The starting design is an 80-residue minibinder that rests its first and third helices and its C-terminal tail against a loop-rich surface of Dictyostelium pyrrolidone-carboxylate peptidase.

Target: MNKKKIILSGFGTFCGVSDNPSSQLMNEIKTYINGIPNKDELRFEIIDINVIKVSGNGVKDYLNQIETNYLKTSKDDIPILIHFGVSSSETNNRLERYGWNMADFRCDDEDMWKPQNEPIDSNDSSDKYETTLPINDLVEKLSNSNYKVTPSIDPGRFVCNYLYFLSLRLSKFYNTKSLFVHIPLFGVIDKETQLNFIIDLLNSISK

Starting binder: EIDPELLAFFEEKFQELYKKLVEKLENGGEVTEEEIEKYIKEIVEEALKELPEFKDKEEINLLKDRMFDFLLMFFQGDFV

The two are predicted to dock like this:
Amino acid sequence: MNKKKIILSGFGTFCGVSDNPSSQLMNEIKTYINGIPNKDELRFEIIDINVIKVSGNGVKDYLNQIETNYLKTSKDDIPILIHFGVSSSETNNRLERYGWNMADFRCDDEDMWKPQNEPIDSNDSSDKYETTLPINDLVEKLSNSNYKVTPSIDPGRFVCNYLYFLSLRLSKFYNTKSLFVHIPLFGVIDKETQLNFIIDLLNSISK
Amino acid sequence: EIDPELLAFFEEKFQELYKKLVEKLENGGEVTEEEIEKYIKEIVEEALKELPEFKDKEEINLLKDRMFDFLLMFFQGDFV
């Protein structure tokens, strides 16, 4: 069976706070999958997992590593990139439709950088990129499995959007696809539910 | 560029405040700008009691402003 290759990311420590839900999910998902009874039936294989430094440079370094290690060297079987970040205000998982060509950081990132209303790439005429993954179909399927999930068009203008725009831009040069998922705090949707959500999301993407 | 002892103090207090605000939000409460400002002021006052050699140092203001900006951004619905 030729399984779809998936690369996952979450965001790590900021301002000394290390318990970002997205990084916790990244740290646990492989062990969690190994413990489910139907793991051999999954249509995907997670080939890399990364926790990204919460900064513009951390994002660029991460994507440069992905490009070098996976995208430049692959002719077939190009991995899909799935990114996770946390939002305090959300009650649903949000599948982001767009990454926007704008950095407008409301606080310094972890490298003390705070761009204000600046294009992420001033040489790119696009104001945004849209995922080629079928957001509406994914939301419908996952909602029918009783997950709290909705589409979104606004990923903010901080590091999550910074990553998403640049990740989506890779599709101009490689046959890759990207999706950014914003997740609520674990008090809103518990961690085990989120681990199951990831498995069902990745399996649905990997049809 | 920031003294390590001062940084460690602020990170510890910031982590405590962040967890407190997250618990409040998860219990159905609201986190307001005034509340954030009040708690950060208390952290700065405590820092100056514990580390008085940093009185009048720009590092205090940098850490204060960073904590405020982040908490306001995060709890007003922006994303990390």

The first helix touches the target around C15–V17 and L185–G187, the third follows the target's R106–K114 loop, and the tail reaches target V86 and H182. Every structure and outcome here reflects a prediction model's reading of the interface, not an experiment. Mutations are always in the binder, and each variant is built on and compared with the reference, the best design so far. Only improvements are carried forward.

What happens with F14Y, F70I, D78R and F79S? Binder F14 touches target C15 and V17, F70 meets target F14 and C107, D78 only grazes the surface, and F79 lies against target P155 and H182.

The variant scores far below the reference, with no reliable placement on the target. Smaller side chains at 70 and 79 may give up needed packing.

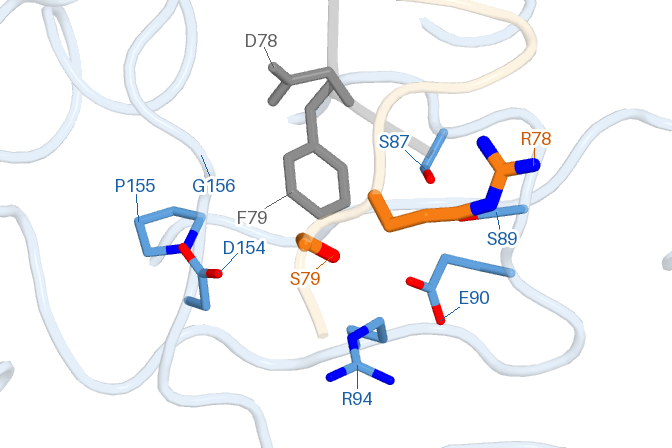
F79S and D78R are overlaid on the earlier pose near target S87, E90 and P155, with old side chains gray, new ones orange and target residues blue. The close-ups each come from a single predicted structure, whose polar contacts are dashed; some don't hold up in repeat predictions, and the text doesn't count them.

How do E11M, M73D and F74L fare? Binder E11 touches target G16, M73 covers target R106, C107 and F158, and F74 meets target V86 and S88.

They are predicted to weaken binding greatly, leaving no dependable pose. One possible cause is aspartate's charge beside nonpolar target C107 and F158.

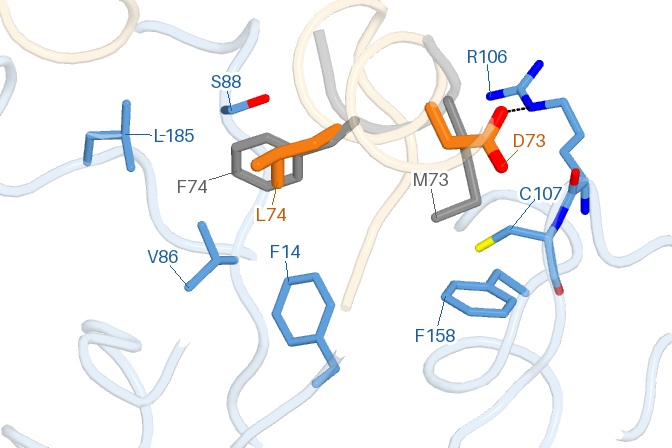
M73D and F74L appear with target V86, S88, R106, C107 and F158.

What does E11N do, given that the glutamate rests on target G16?

Predicted binding is essentially unchanged, and the reference stays. Asparagine keeps the same contact, suggesting that it needs no negative charge.

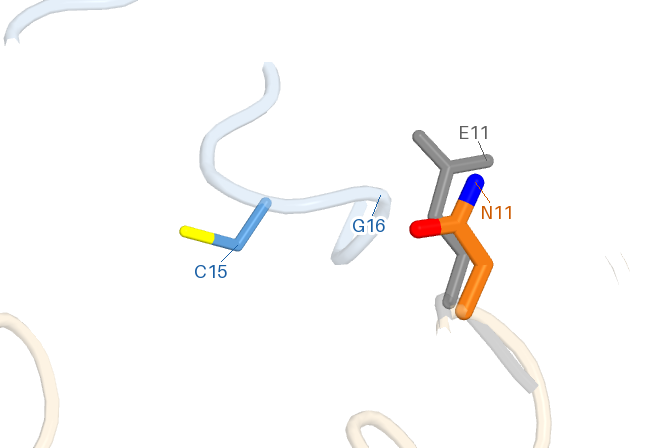
E11N sits beside target C15 and G16.

What follows from Y18I, F70H and L72F? Binder Y18 touches target V17, F70 meets target F14 and C107, and L72 brushes target R106.

The variant scores below the reference. Its pose shifts: F72 gains packing with target R106, but I18 hardly reaches target V17, and H70 trades target F14 for C15. Lost hydrophobic contact may outweigh the gains.

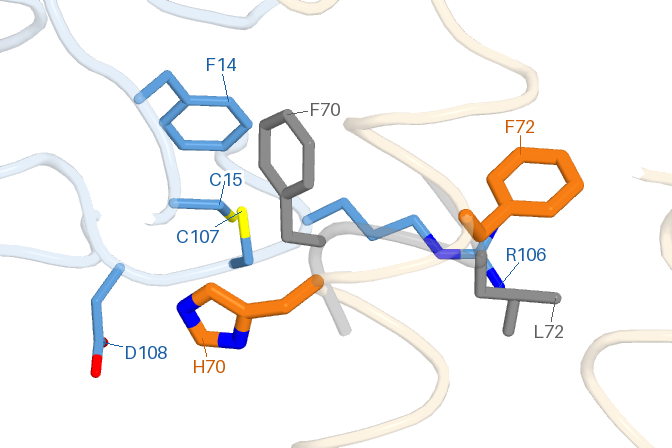
F70H and L72F are drawn with target F14, C15, R106 and C107.

What about R66I, M73W and V80Y? Binder R66 pairs with target E110 and hydrogen-bonds to the D109 backbone, M73 touches target F158, and V80 contacts target F14, V54 and V86.

Binding is predicted to be severely impaired, and the pose is uncertain. Isoleucine cannot make side-chain hydrogen bonds, and the new rings may crowd the interface.

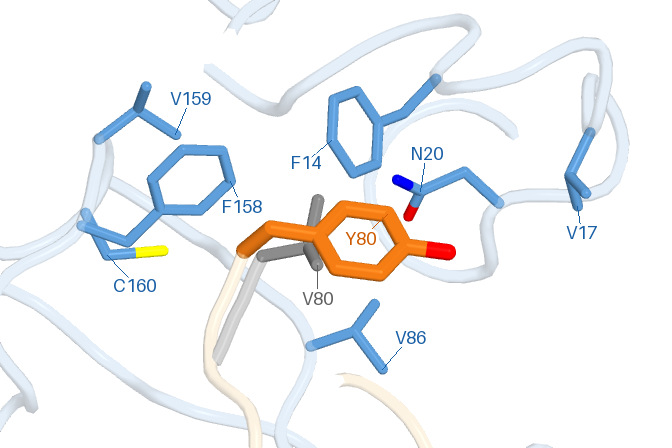
V80Y is shown among target F14, V86, F158 and C160.

How do E1M, E26Q and Q76L compare? Binder E1 has no lasting contact, while E26 hydrogen-bonds to the target's G187 backbone and Q76 to target R106.

This set is predicted to weaken binding. Q26 still touches target G187, but both hydrogen bonds vanish. L76 gains nothing in return, which may explain the decline.

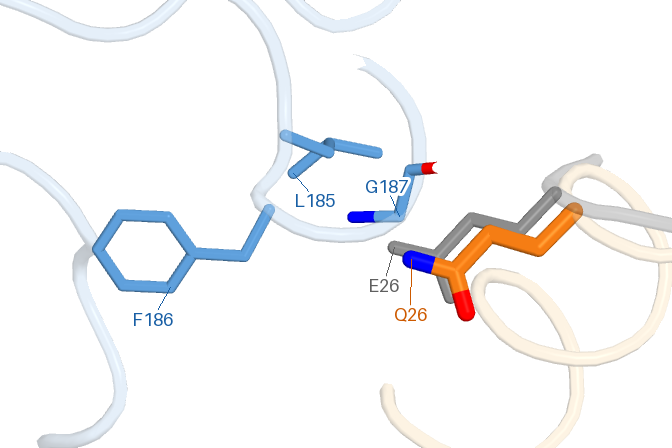
E26Q lies near target L185, F186 and G187.

What comes of M67H, at a third-helix position with no steady target contact?

It is predicted to strengthen binding and becomes the reference. H67 packs against target C15, as binder F70 now does too, so fuller coverage of that cysteine is the likely benefit.

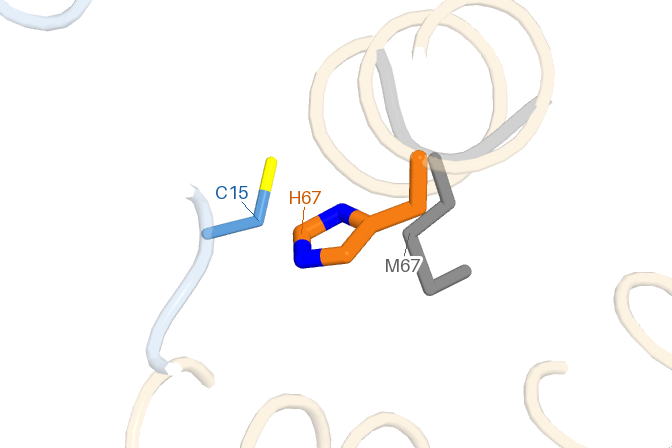
M67H is pictured with target C15.

What is the effect of F14Y, M73Y and F75Y? Binder F14 touches target C15 and V17, M73 covers target R106, C107 and F158, and F75 skims target S88.

The three tyrosines score far below the reference, without a trustworthy pose. Added bulk or buried hydroxyls could be responsible.

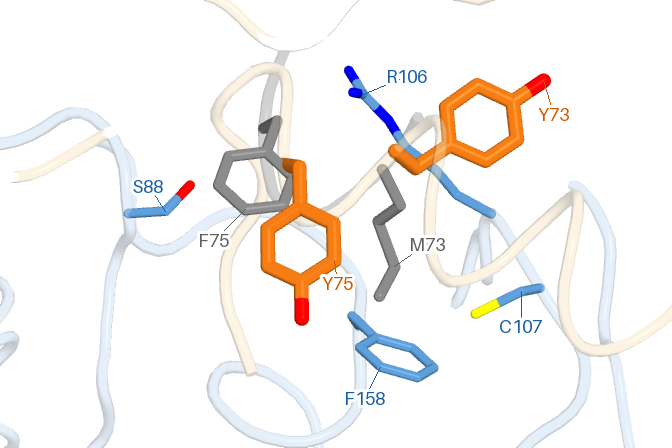
M73Y and F75Y appear near target S88, R106, C107 and F158.

Where do Y18M, H67E and F74E lead? The old residues touch target V17, C15 and the V86/S88 pair, respectively.

They are predicted to impair binding sharply, and no clear placement emerges. Putting carboxylates at packing positions probably costs too much in lost hydration.

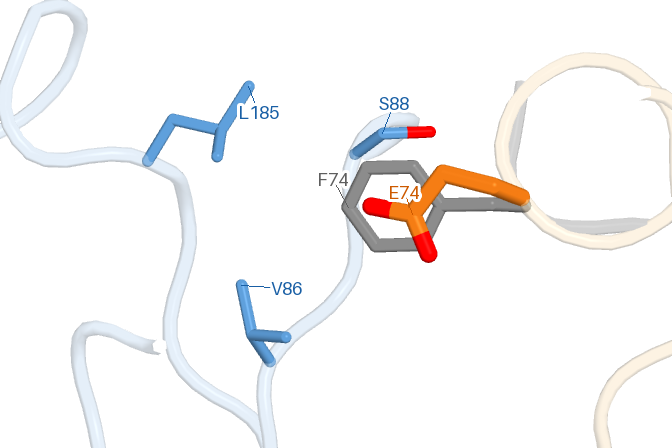
F74E is overlaid on the earlier pose beside target V86, S88 and L185.

What happens with D69I, L72E and G77Y? Binder D69 forms a salt bridge with target K114, L72 grazes target R106, and G77 has no stable partner.

The variant scores below the reference. Y77 reaches target R106 and I69 still touches target C107, but E72 finds no partner. The lost salt bridge is a plausible cause.

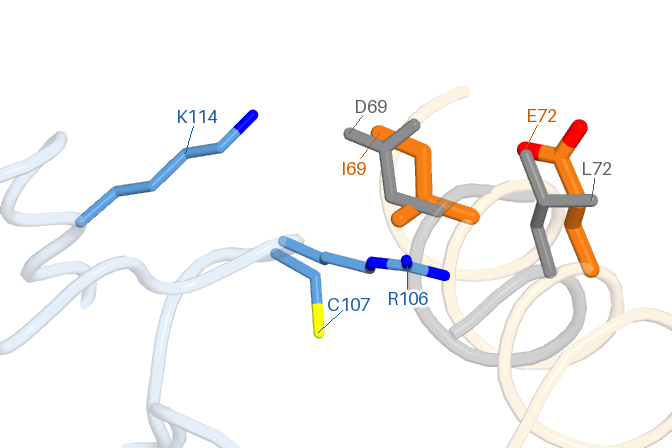
D69I and L72E are drawn with target R106, C107 and K114.

How do E26L, Q76E and F79K fare? Binder E26 bonds to the target's G187 backbone, Q76 now only brushes target R106, and F79 lies against target P155 and H182.

Together they are predicted to improve binding, and all are kept. L26 packs against target L185 and G187, E76 pairs with target R106, and K79 forms salt bridges with target E90 and E96. Lysine seems suited here because its chain preserves packing while its tip reaches acids, despite nearby target R94.

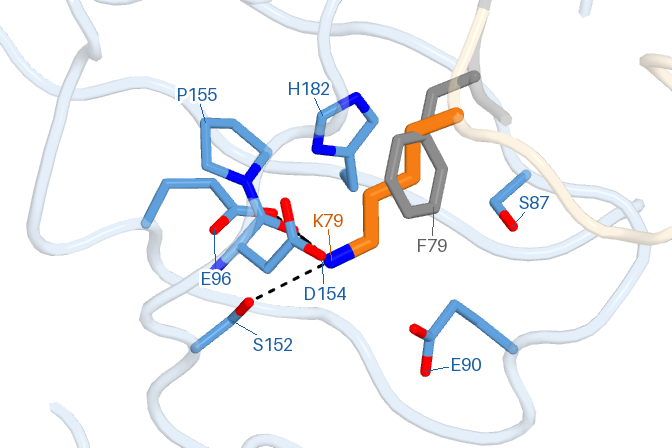
F79K is shown among target E90, E96, D154, P155 and H182.

What do F14N, R66Q and V80F change? Binder F14 touches target C15 and V17, R66 engages target D108–E110, and V80 meets target V86 and F158.

The variant scores above the reference and replaces it. N14 hydrogen-bonds to the target's C15 backbone, and Q66 retains bonds to the target's D108 and D109 backbone without the E110 salt bridge. F80 adds packing against target F14, V54 and V86, which may contribute.

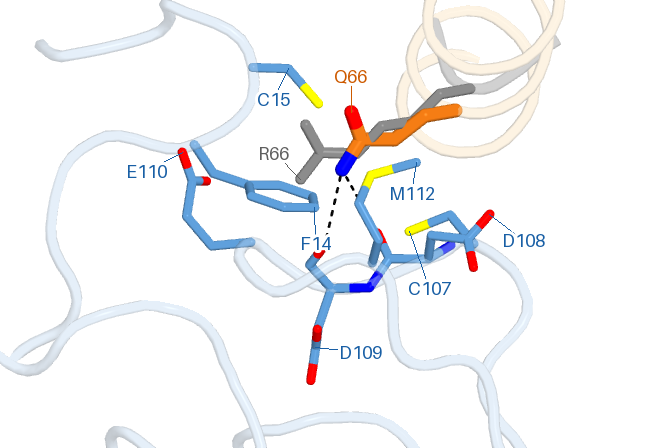
R66Q appears with target C15, D108, D109, E110 and M112.

What about K19R, F70W and G77M? Binder K19 scarcely reaches target D19, F70 nestles among target F14, C15, V17 and C107, and the G77 backbone bonds to target S87 and S89.

Predicted binding weakens greatly. R19 pairs with target D19, but W70 loses target C107, and M77 exchanges its backbone bonds for contact with target R106. Tryptophan may fit poorly, and the tail may need glycine's flexibility.

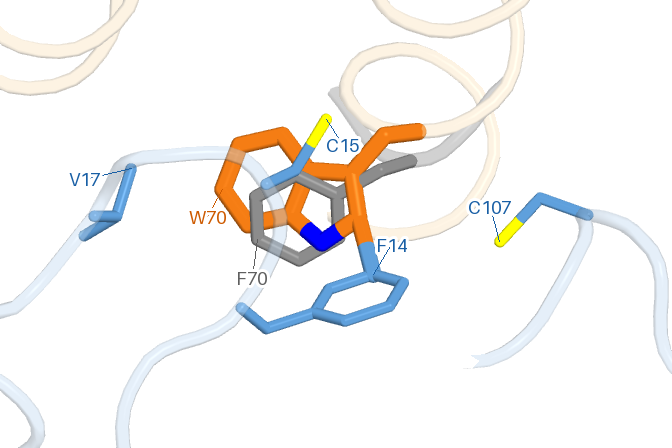
F70W sits among target F14, C15, V17 and C107.

How do L25A, L72V and D78N compare? Both leucines make only glancing contact, while binder D78 now forms a salt bridge with target R106.

They are predicted to impair binding. A25 and V72 have no steady contacts, and N78 offers target R106 only a hydrogen bond, suggesting that the charge matters.

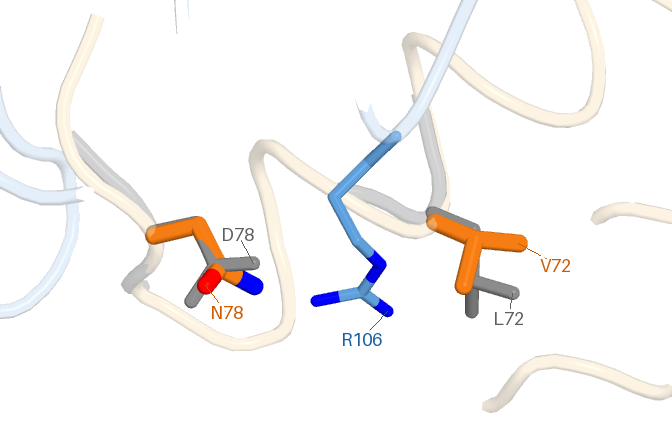
D78N and L72V are pictured with target R106.

What does M73A do alone? The methionine covers target R106, C107 and F158.

It scores about level with the reference and is not kept. Alanine touches only target R106, so methionine's extra packing appears dispensable.

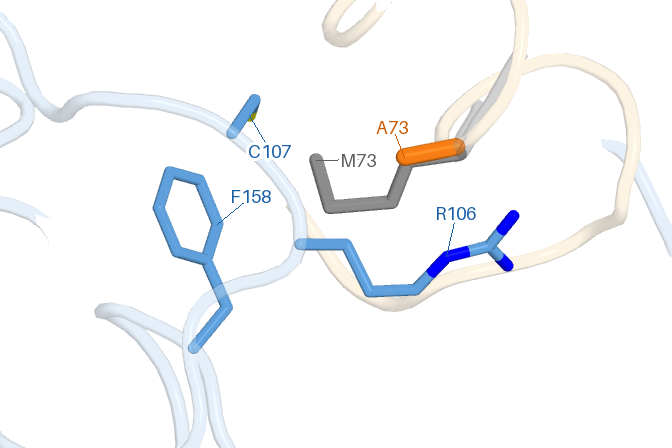
M73A is drawn with target R106, C107 and F158.

What follows from L62R, where leucine rests on target M112?

Predicted binding holds roughly steady, so the reference stands. Arginine adds a salt bridge to target D108 and a bond to the target's M112 backbone, while binder F70 loses target C107. These changes may cancel out.

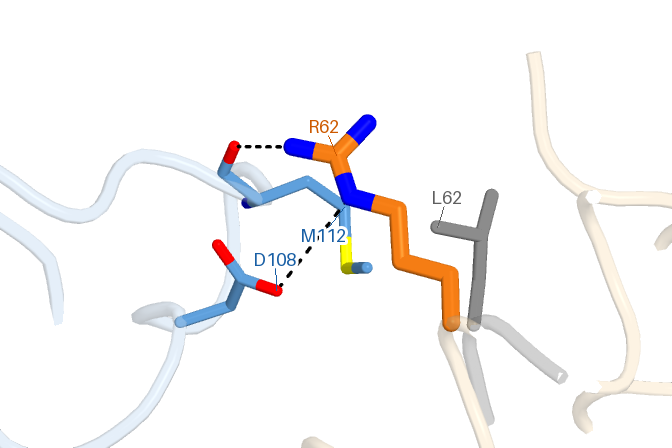
L62R lies beside target D108 and M112.

What happens with L7K, E11N, L25H and M73A? Binder L7 has no steady contact, E11 sits near the like-charged target E110, L25 skims target S88, and M73 covers target R106, C107 and F158.

This combination is predicted to strengthen binding and is kept. K7 pairs with target E110, N11 and H25 bond to the target backbone at G16 and S88, and A73 touches target R106. Since E11N and M73A were each neutral earlier, K7 and H25 are plausible contributors, though N11 may now also relieve repulsion.

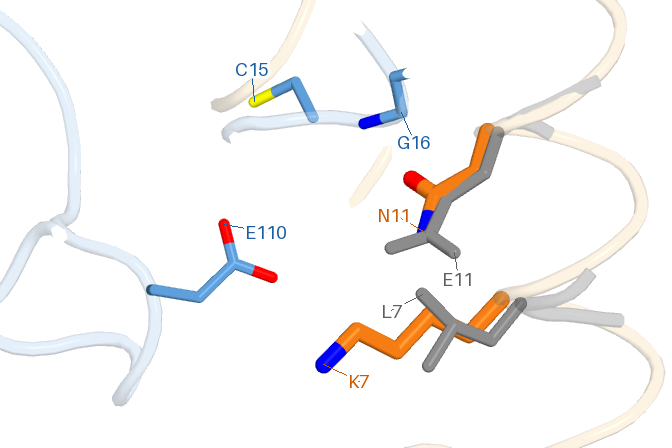
E11N and L7K appear with target C15, G16 and E110.

That variant is the best overall, scoring far above the start with a confidently predicted interface. It carries L7K, E11N, F14N, L25H, E26L, R66Q, M67H, M73A, Q76E, F79K and V80F.

Final binder: EIDPELKAFFNEKNQELYKKLVEKHLNGGEVTEEEIEKYIKEIVEEALKELPEFKDKEEINLLKDQHFDFLLAFFEGDKF

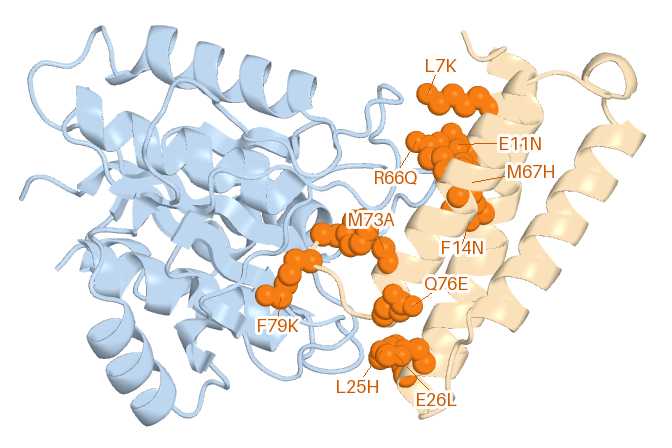
The final complex shows the target in pale blue and the binder in pale orange, with mutated side chains as orange spheres.

The predictions favor a binder that covers the target's F14–V17 loop with Y18, H67 and F70, and places F74 against target S88, L26 against target L185, and F80 against target F14 and F158. Around this packing, they favor neutral polar side chains at binder positions 11, 14, 25 and 66 that bond to target backbone. They also favor complementary charges: lysines at 7 and 79 for target glutamates, and acids at 69, 76 and 78 for target K114 and R106. Only M67H shows a gain in isolation, so the other preferences are inferred from combinations and contacts.

With the same caution, the predictions argue against replacing binder F70, F74 or G77, removing the acids at 69 or 78, or putting tyrosine at 14. Position 73 accepts methionine or alanine, but aspartate and large aromatic rings there are best avoided.